User: The target is a PsbP C-terminal domain-containing protein from unclassified Rickettsiales, possibly just one domain of it: MKIIILILTVLSVSYENISAKDYILEQQGKRILVKEHIYSKTDNLKVFKLEGTFKDNAGNFGETNSIVNVITINNVVEKLEASNELIYNENIRAYNTAKRANNELKQGVGQWHFTYASKSINAIINSDCLYSIRYYNDNFLTLAKCNIPEKAFEQIKSIIK

The starting design is a 91-residue minibinder: MKLSEAEKARLRRQLRRYFANGRDRDILREIVEEFARDKGVSISDDIADQLVDKILYYVSQFDELDTDEDDAIDFLINKLAQFVALVKESQ

Folding the sequences together gives this model.
Amino acid sequence: MKIIILILTVLSVSYENISAKDYILEQQGKRILVKEHIYSKTDNLKVFKLEGTFKDNAGNFGETNSIVNVITINNVVEKLEASNELIYNENIRAYNTAKRANNELKQGVGQWHFTYASKSINAIINSDCLYSIRYYNDNFLTLAKCNIPEKAFEQIKSIIK
Amino acid sequence: MKLSEAEKARLRRQLRRYFANGRDRDILREIVEEFARDKGVSISDDIADQLVDKILYYVSQFDELDTDEDDAIDFLINKLAQFVALVKESQ
Repeated sequence: MKIIILILTVLSVSYENISAKDYILEQQGKRILVKEHIYSKTDNLKVFKLEGTFKDNAGNFGETNSIVNVITINNVVEKLEASNELIYNENIRAYNTAKRANNELKQGVGQWHFTYASKSINAIINSDCLYSIRYYNDNFLTLAKCNIPEKAFEQIKSIIK
Repeated sequence: MKLSEAEKARLRRQLRRYFANGRDRDILREIVEEFARDKGVSISDDIADQLVDKILYYVSQFDELDTDEDDAIDFLINKLAQFVALVKESQ
């Protein structure tokens, strides 16, 4: 019981924060097919770029770039992974990974995990987000909600100030 | 934990019923308990409540993200499998 409670508590710590803040982002842009390997009528690998802009609830407007790998087996998305880049200004950046499974190519829900950030905003590293993404043709829209330390939000807020 | 396509289909049907019936906590608890039993995992009432609460957290977030219900269901299936696998490993 104690071990199970500790395991479940550890899993929720990234969503249950002392001095935490909701960090919200919206991204828009274009999806570009970079490479496709067709293995059969029902199986393929696709590599996409997502390129566009983002805005957040801290007053920032910047660029977003993503590399997305999608593996389809038997006409079902078997694996979707992405590496996402947020460019706040010329030398302030953050990176996260994204994962989904068994989602439609047109839309889905997943999680981000921040893996790297410029020193000035590095308190965001190891924070997690929930996100949704939807497409209209090759245009994408992403909405993400992250539970980040208050220090991380203040760092990001200070980018403009 | 990997799930067969048949297991995913059953969970999808059960979670669609949960959403269609006003997100009744008791329906969700039955889904969680049945899945754990099918995987040979014994869970106490306290652990069942904790698992339900963790699933409900995600449900509440999907409304804020304008999430399609079927996408939300697929996400919850993956999370339920992860949570039950963790409980199994702790036994």

Where do they meet?

Model: The site combines a helical stretch near the target's N-terminus, including L8 and Y15, with a sheet surface that includes V109, Q111, L130, R134 and K145. The binder faces it with helices 3 and 4 and the loop between them. All structures and binding changes here are computed predictions, not experimental observations.

User: What does Y58M+D66E do?

Model: This candidate is predicted to bind about as tightly as the start, which remains the working design. The binder's M58 lies against target L130, as the tyrosine does. In the loop, E66 preserves the salt bridge to target R134 and also reaches L143. Both replacements appear to do the old jobs, one hydrophobic and one acidic.

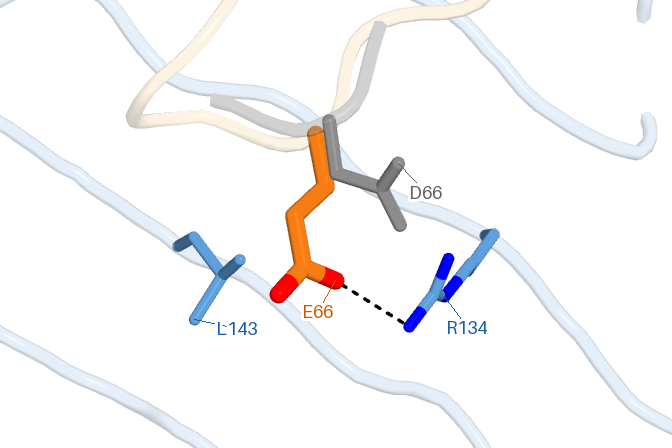
D66E beside target R134 and L143, with the old side chain gray, the new one orange and the target's residues blue. Only one of the repeated predictions is pictured each time, with dashes for its possible hydrogen bonds; the discussion ignores those that don't recur across predictions.

User: And K54H?

Model: It is predicted to bind more weakly, so the lysine stays. In helix 3, K54 rests against target L8, whereas the histidine version has no reliable placement on the target. A shorter, stiffer, mostly uncharged side chain may be a poor substitute for lysine's flexible reach.

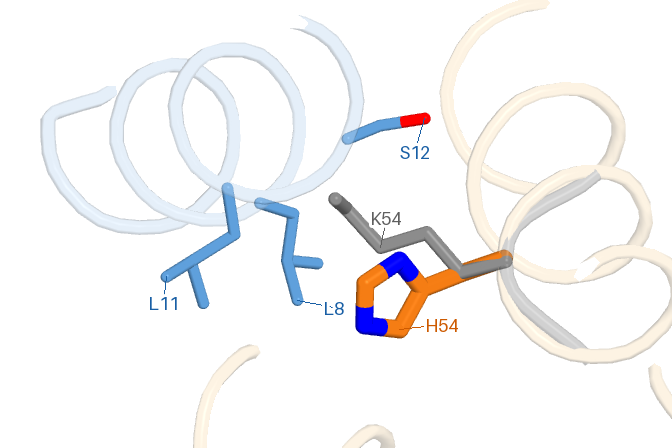
K54H with target L8, L11 and S12.

User: What about Q50V+A72V?

Model: The pair is predicted to bind more tightly and becomes the working design. Q50 in helix 3 touches target L8, while V50 touches both L8 and L11, a sensible match between hydrophobic side chains. In helix 4, V72 grazes target V109, where alanine has no consistent contact. The binder's K54 also trades its L8 contact for a hydrogen bond to target S14. Either mutation, or both, could account for the gain.

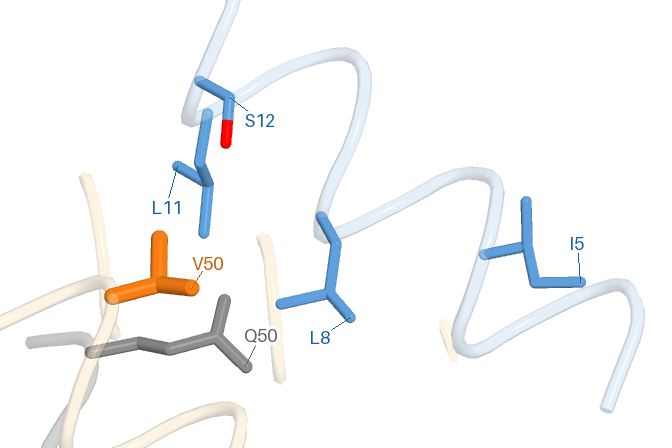
Q50V with target I5, L8, L11 and S12.

User: How does L86I fare?

Model: Predicted binding is essentially unchanged, and the mutation is not kept. L86 in helix 4 has no lasting contact with the target, and isoleucine only brushes target L11. Reshaping a hydrophobic side chain at the margin seems to matter little.

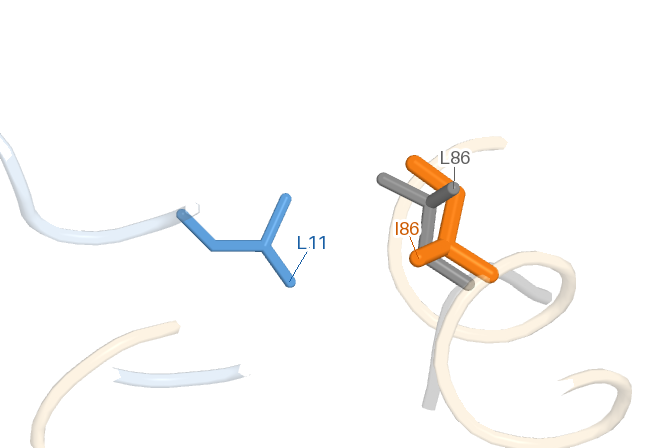
L86I near target L11.

User: What happens with K54E+E64Y?

Model: This candidate is predicted to bind far more weakly and is discarded. In the working design, K54 lies on target L11 and hydrogen-bonds to S14, while E64 forms a salt bridge with target K145. The mutations reverse the first charge and remove the second, and no dependable binding arrangement emerges. Either loss could matter, though the histidine result already suggests that position 54 is sensitive.

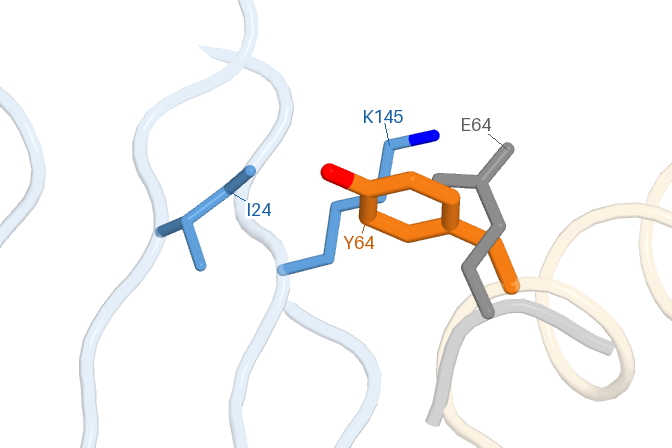
E64Y, laid onto the working design's pose, with target I24 and K145.

User: And F62A+D66H?

Model: Weaker binding is predicted, so neither is adopted. F62 in helix 3 covers target V109 and L130, but alanine only skims L130. H66 replaces the salt bridge to target R134 with a hydrogen bond involving the backbone. The binder's Y58 also leaves L130 to hydrogen-bond with target Q111, and its Q61 gains a hydrogen bond to target N147. These polar contacts apparently fail to make up for the lost packing or charge pairing.

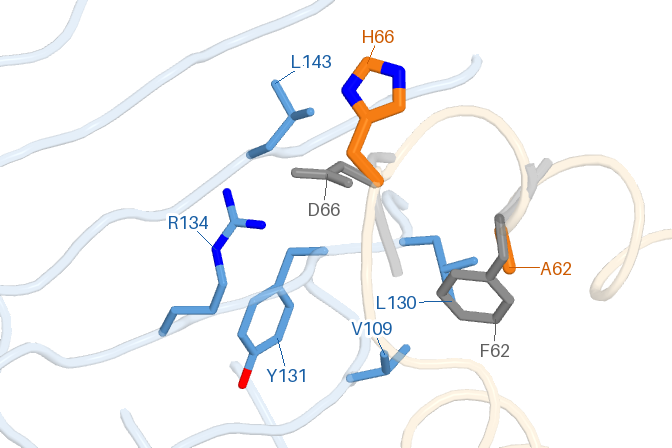
F62A+D66H with target V109, L130, Y131, R134 and L143.

User: What does F83Y do?

Model: It is predicted to bind much as before, and phenylalanine stays. F83 in helix 4 sits against target L11, while tyrosine makes no persistent contact. The added hydroxyl has little to offer a leucine, yet losing this contact seems to cost little here.

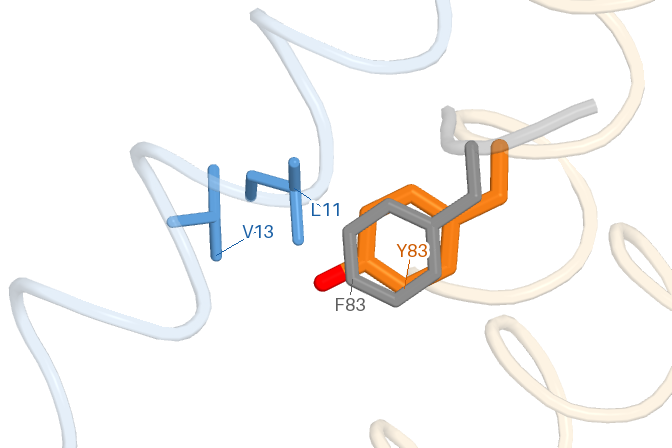
F83Y near target L11 and V13.

User: What about L65E?

Model: The candidate is predicted to bind much more weakly and is dropped. L65, at the end of helix 3, nestles among target L130, Y131, L143 and A144, with a backbone hydrogen bond to S132. With glutamate, the binder has no convincing position on the target. Burying a charge in that largely hydrophobic patch is probably too costly, even with target K145 nearby.

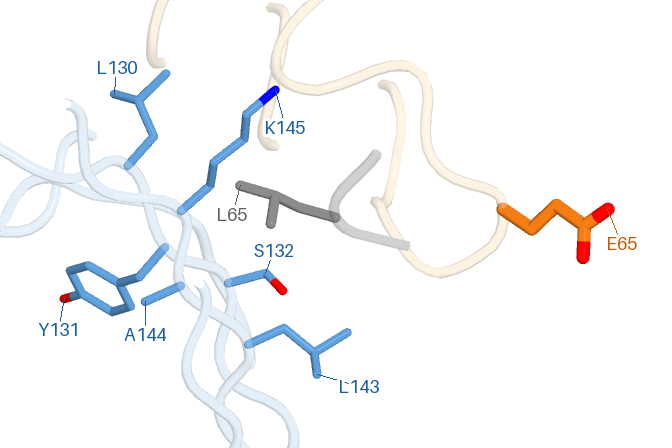
L65E, laid onto the working design's pose, with target L130, Y131, S132, L143, A144 and K145.

User: How does Y58Q+F75L turn out?

Model: It is predicted to bind far more weakly, and the working design stands. The binder's Y58 contacts target L130, and F75 in helix 4 spreads across target A101, V109, G110, Q111 and L130. The variant yields no trustworthy complex. Glutamine is more polar than the tyrosine or methionine tolerated at 58, and leucine may cover the sheet less well than a flat ring, but the two effects cannot be separated.

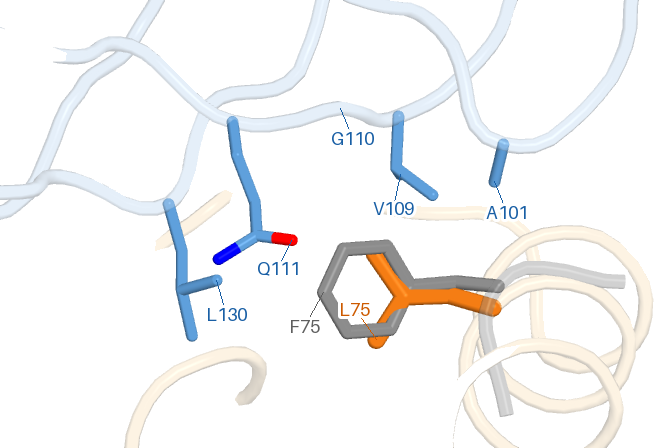
F75L with target A101, V109, G110, Q111 and L130.

User: And D46E?

Model: Predicted binding holds level, so it is not carried forward. Neither acid at this helix 3 position makes a regular target contact. The binder's neighboring I47 picks up target I7, to no evident benefit.

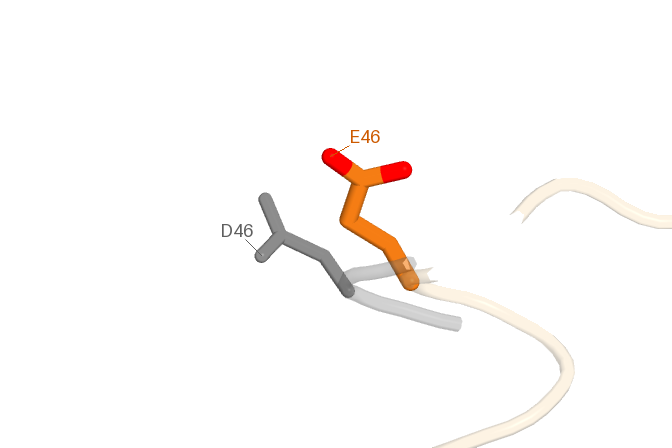
D46E, with no target residue close enough to be drawn.

User: What does Q61T do?

Model: This candidate is predicted to bind more tightly, and T61 joins the working design. Glutamine at this helix 3 position touches target L130 and hydrogen-bonds to K145, whereas threonine packs against both. The binder's K54 also loses its hydrogen bond to target S14. A compact, branched side chain may fit here well enough to outweigh those lost bonds.

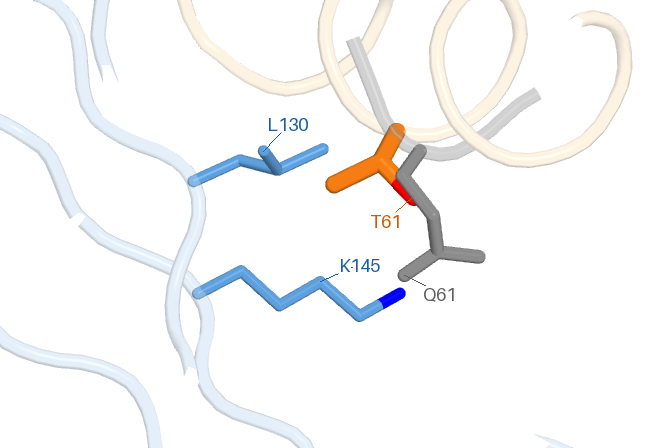
Q61T with target L130 and K145.

User: What about L56S+T67G?

Model: Tighter binding is predicted, and both mutations enter the working design. Position 56 in helix 3 has no sustained target contact as leucine or serine. In the loop, T67 rests on target V109, while glycine only grazes V109 and S132. The binder's L65 gains contact with target K145. Glycine might let the loop settle more comfortably, but the contacts do not clearly explain the gain or say which mutation supplies it.

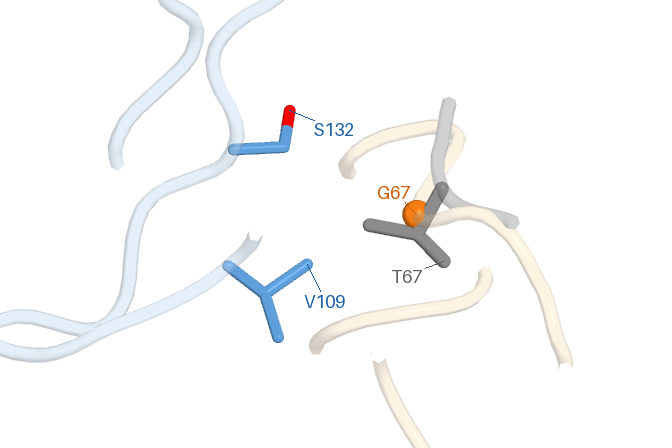
T67G with target V109 and S132.

User: How does D46E do on this background?

Model: Again it is predicted to bind about equally and is left out. Position 46 still makes no firm contact with either side chain. A new contact between the binder's D66 and target L143 brings no clear advantage.

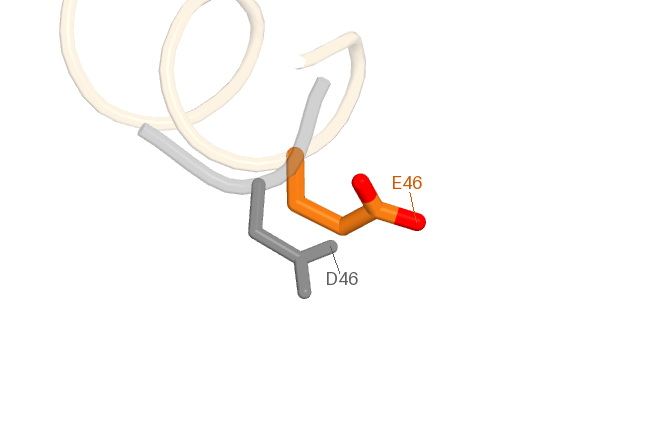
D46E on the updated design, with no target residue near enough to be drawn.

User: And L86I on this background?

Model: Predicted binding hardly moves, so leucine remains. L86 brushes target I7, whereas I86 settles against L11, and the binder's I47 gains target L8. Extra contact along this helix does not necessarily mean a better design.

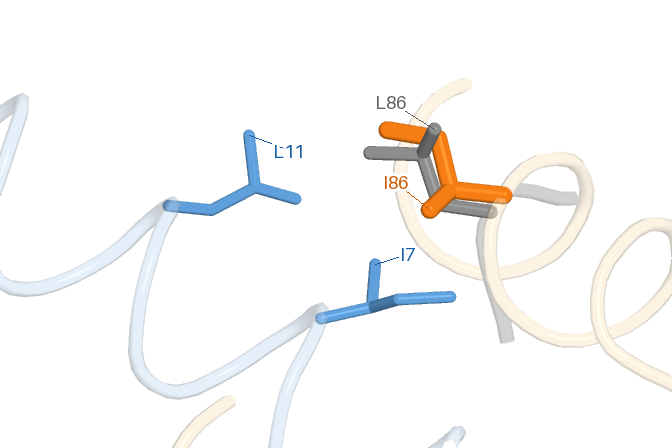
L86I with target I7 and L11.

User: What happens with F62W?

Model: It is predicted to bind much more weakly and is not kept. Tryptophan retains phenylalanine's contacts with target V109 and L130 and adds A101 and G110, but the binder sits differently on the target. The larger ring probably cannot fit the original arrangement. Together with the alanine candidate, this suggests that phenylalanine is close to the size this spot accommodates.

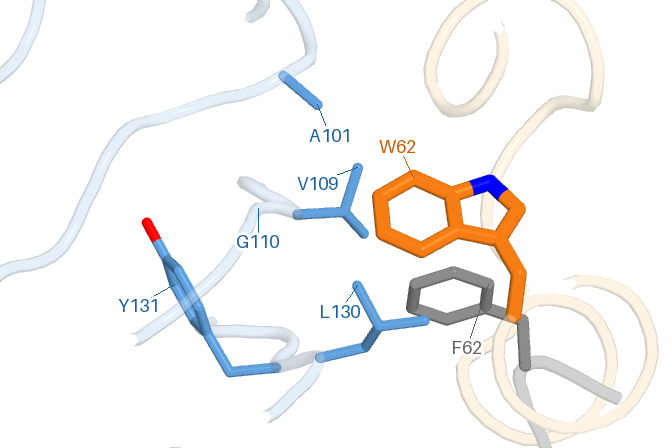
F62W with target A101, V109, G110, L130 and Y131.

User: What about D66G+F83Y?

Model: Far weaker binding is predicted, and the pair is set aside. In the working design, D66 now only lightly touches target R134 and L143, and F83 lies against target L11. The variant has no credible docked position. F83Y alone is neutral on an earlier background, so suspicion falls on D66G, which removes a charge and may loosen the loop by placing a second glycine beside G67. That mutation is not tested alone, however.

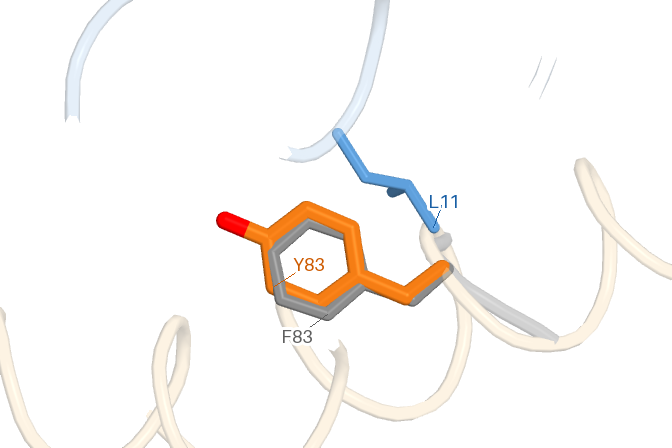
F83Y, laid onto the working design's pose, near target L11.

User: And D46E+S90L?

Model: It is predicted to bind about as tightly, so neither mutation is retained. E46 now reaches target L8, which the aspartate does not. Near the end of helix 4, L90 keeps serine's contact with target I7 and adds V10, while the binder's Q91 also meets I7. These peripheral additions seem to contribute little.

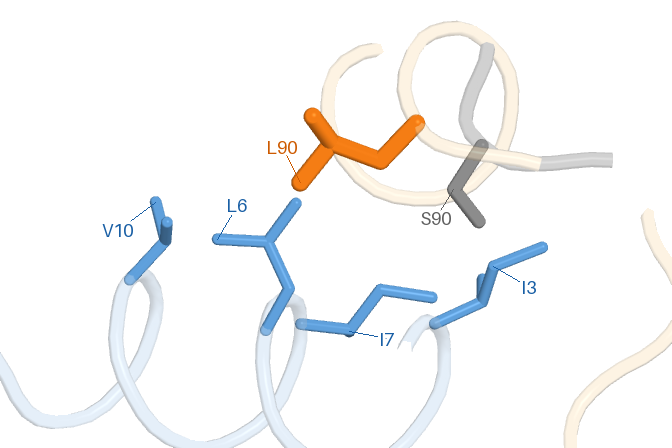
S90L with target I3, L6, I7 and V10.

User: Which design is best overall?

Model: The one carrying Q50V+L56S+Q61T+T67G+A72V, which is predicted to bind far more tightly than the start: MKLSEAEKARLRRQLRRYFANGRDRDILREIVEEFARDKGVSISDDIADVLVDKISYYVSTFDELDGDEDDVIDFLINKLAQFVALVKESQ

Its modelled interface is a confident one. In that structure, the binder's V72 sits against target V109, and the hydrogen bond from its K54 to target S14 is present again.

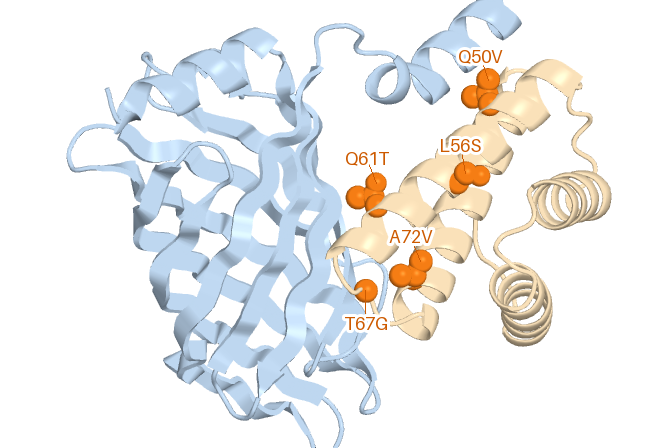
The whole final complex, with the target pale blue, the binder pale orange and side chains that differ from the start as orange spheres.

User: So what does this target want from a binder?

Model: The predictions favor well-fitted hydrophobic side chains over the target's sheet. That means leucine at binder position 65 among target L130, Y131, L143 and A144, phenylalanine at 62 over V109 and L130, and compact threonine at 61 against L130 and K145. Evidence from paired mutations also supports phenylalanine at 75, tyrosine or methionine at 58, valines at 50 and 72, and serine at 56 with glycine at 67.

Around that core, they favor keeping lysine at 54 beside the target's helix, glutamate at 64 opposite target K145 and an acid at 66 near target R134, though the evidence for the acids is indirect. The binder's D71, N78 and K79 provide modelled hydrogen bonds but are untested.

The changes to avoid are a charge at 65, tryptophan at 62 and histidine at 54, and probably also stripping the side chain from 62 or 66. The substitutions tried at 46, 86 and 90, and F83Y alone, make little difference to predicted binding. Fit in the core appears to count for more than added contacts at the edges.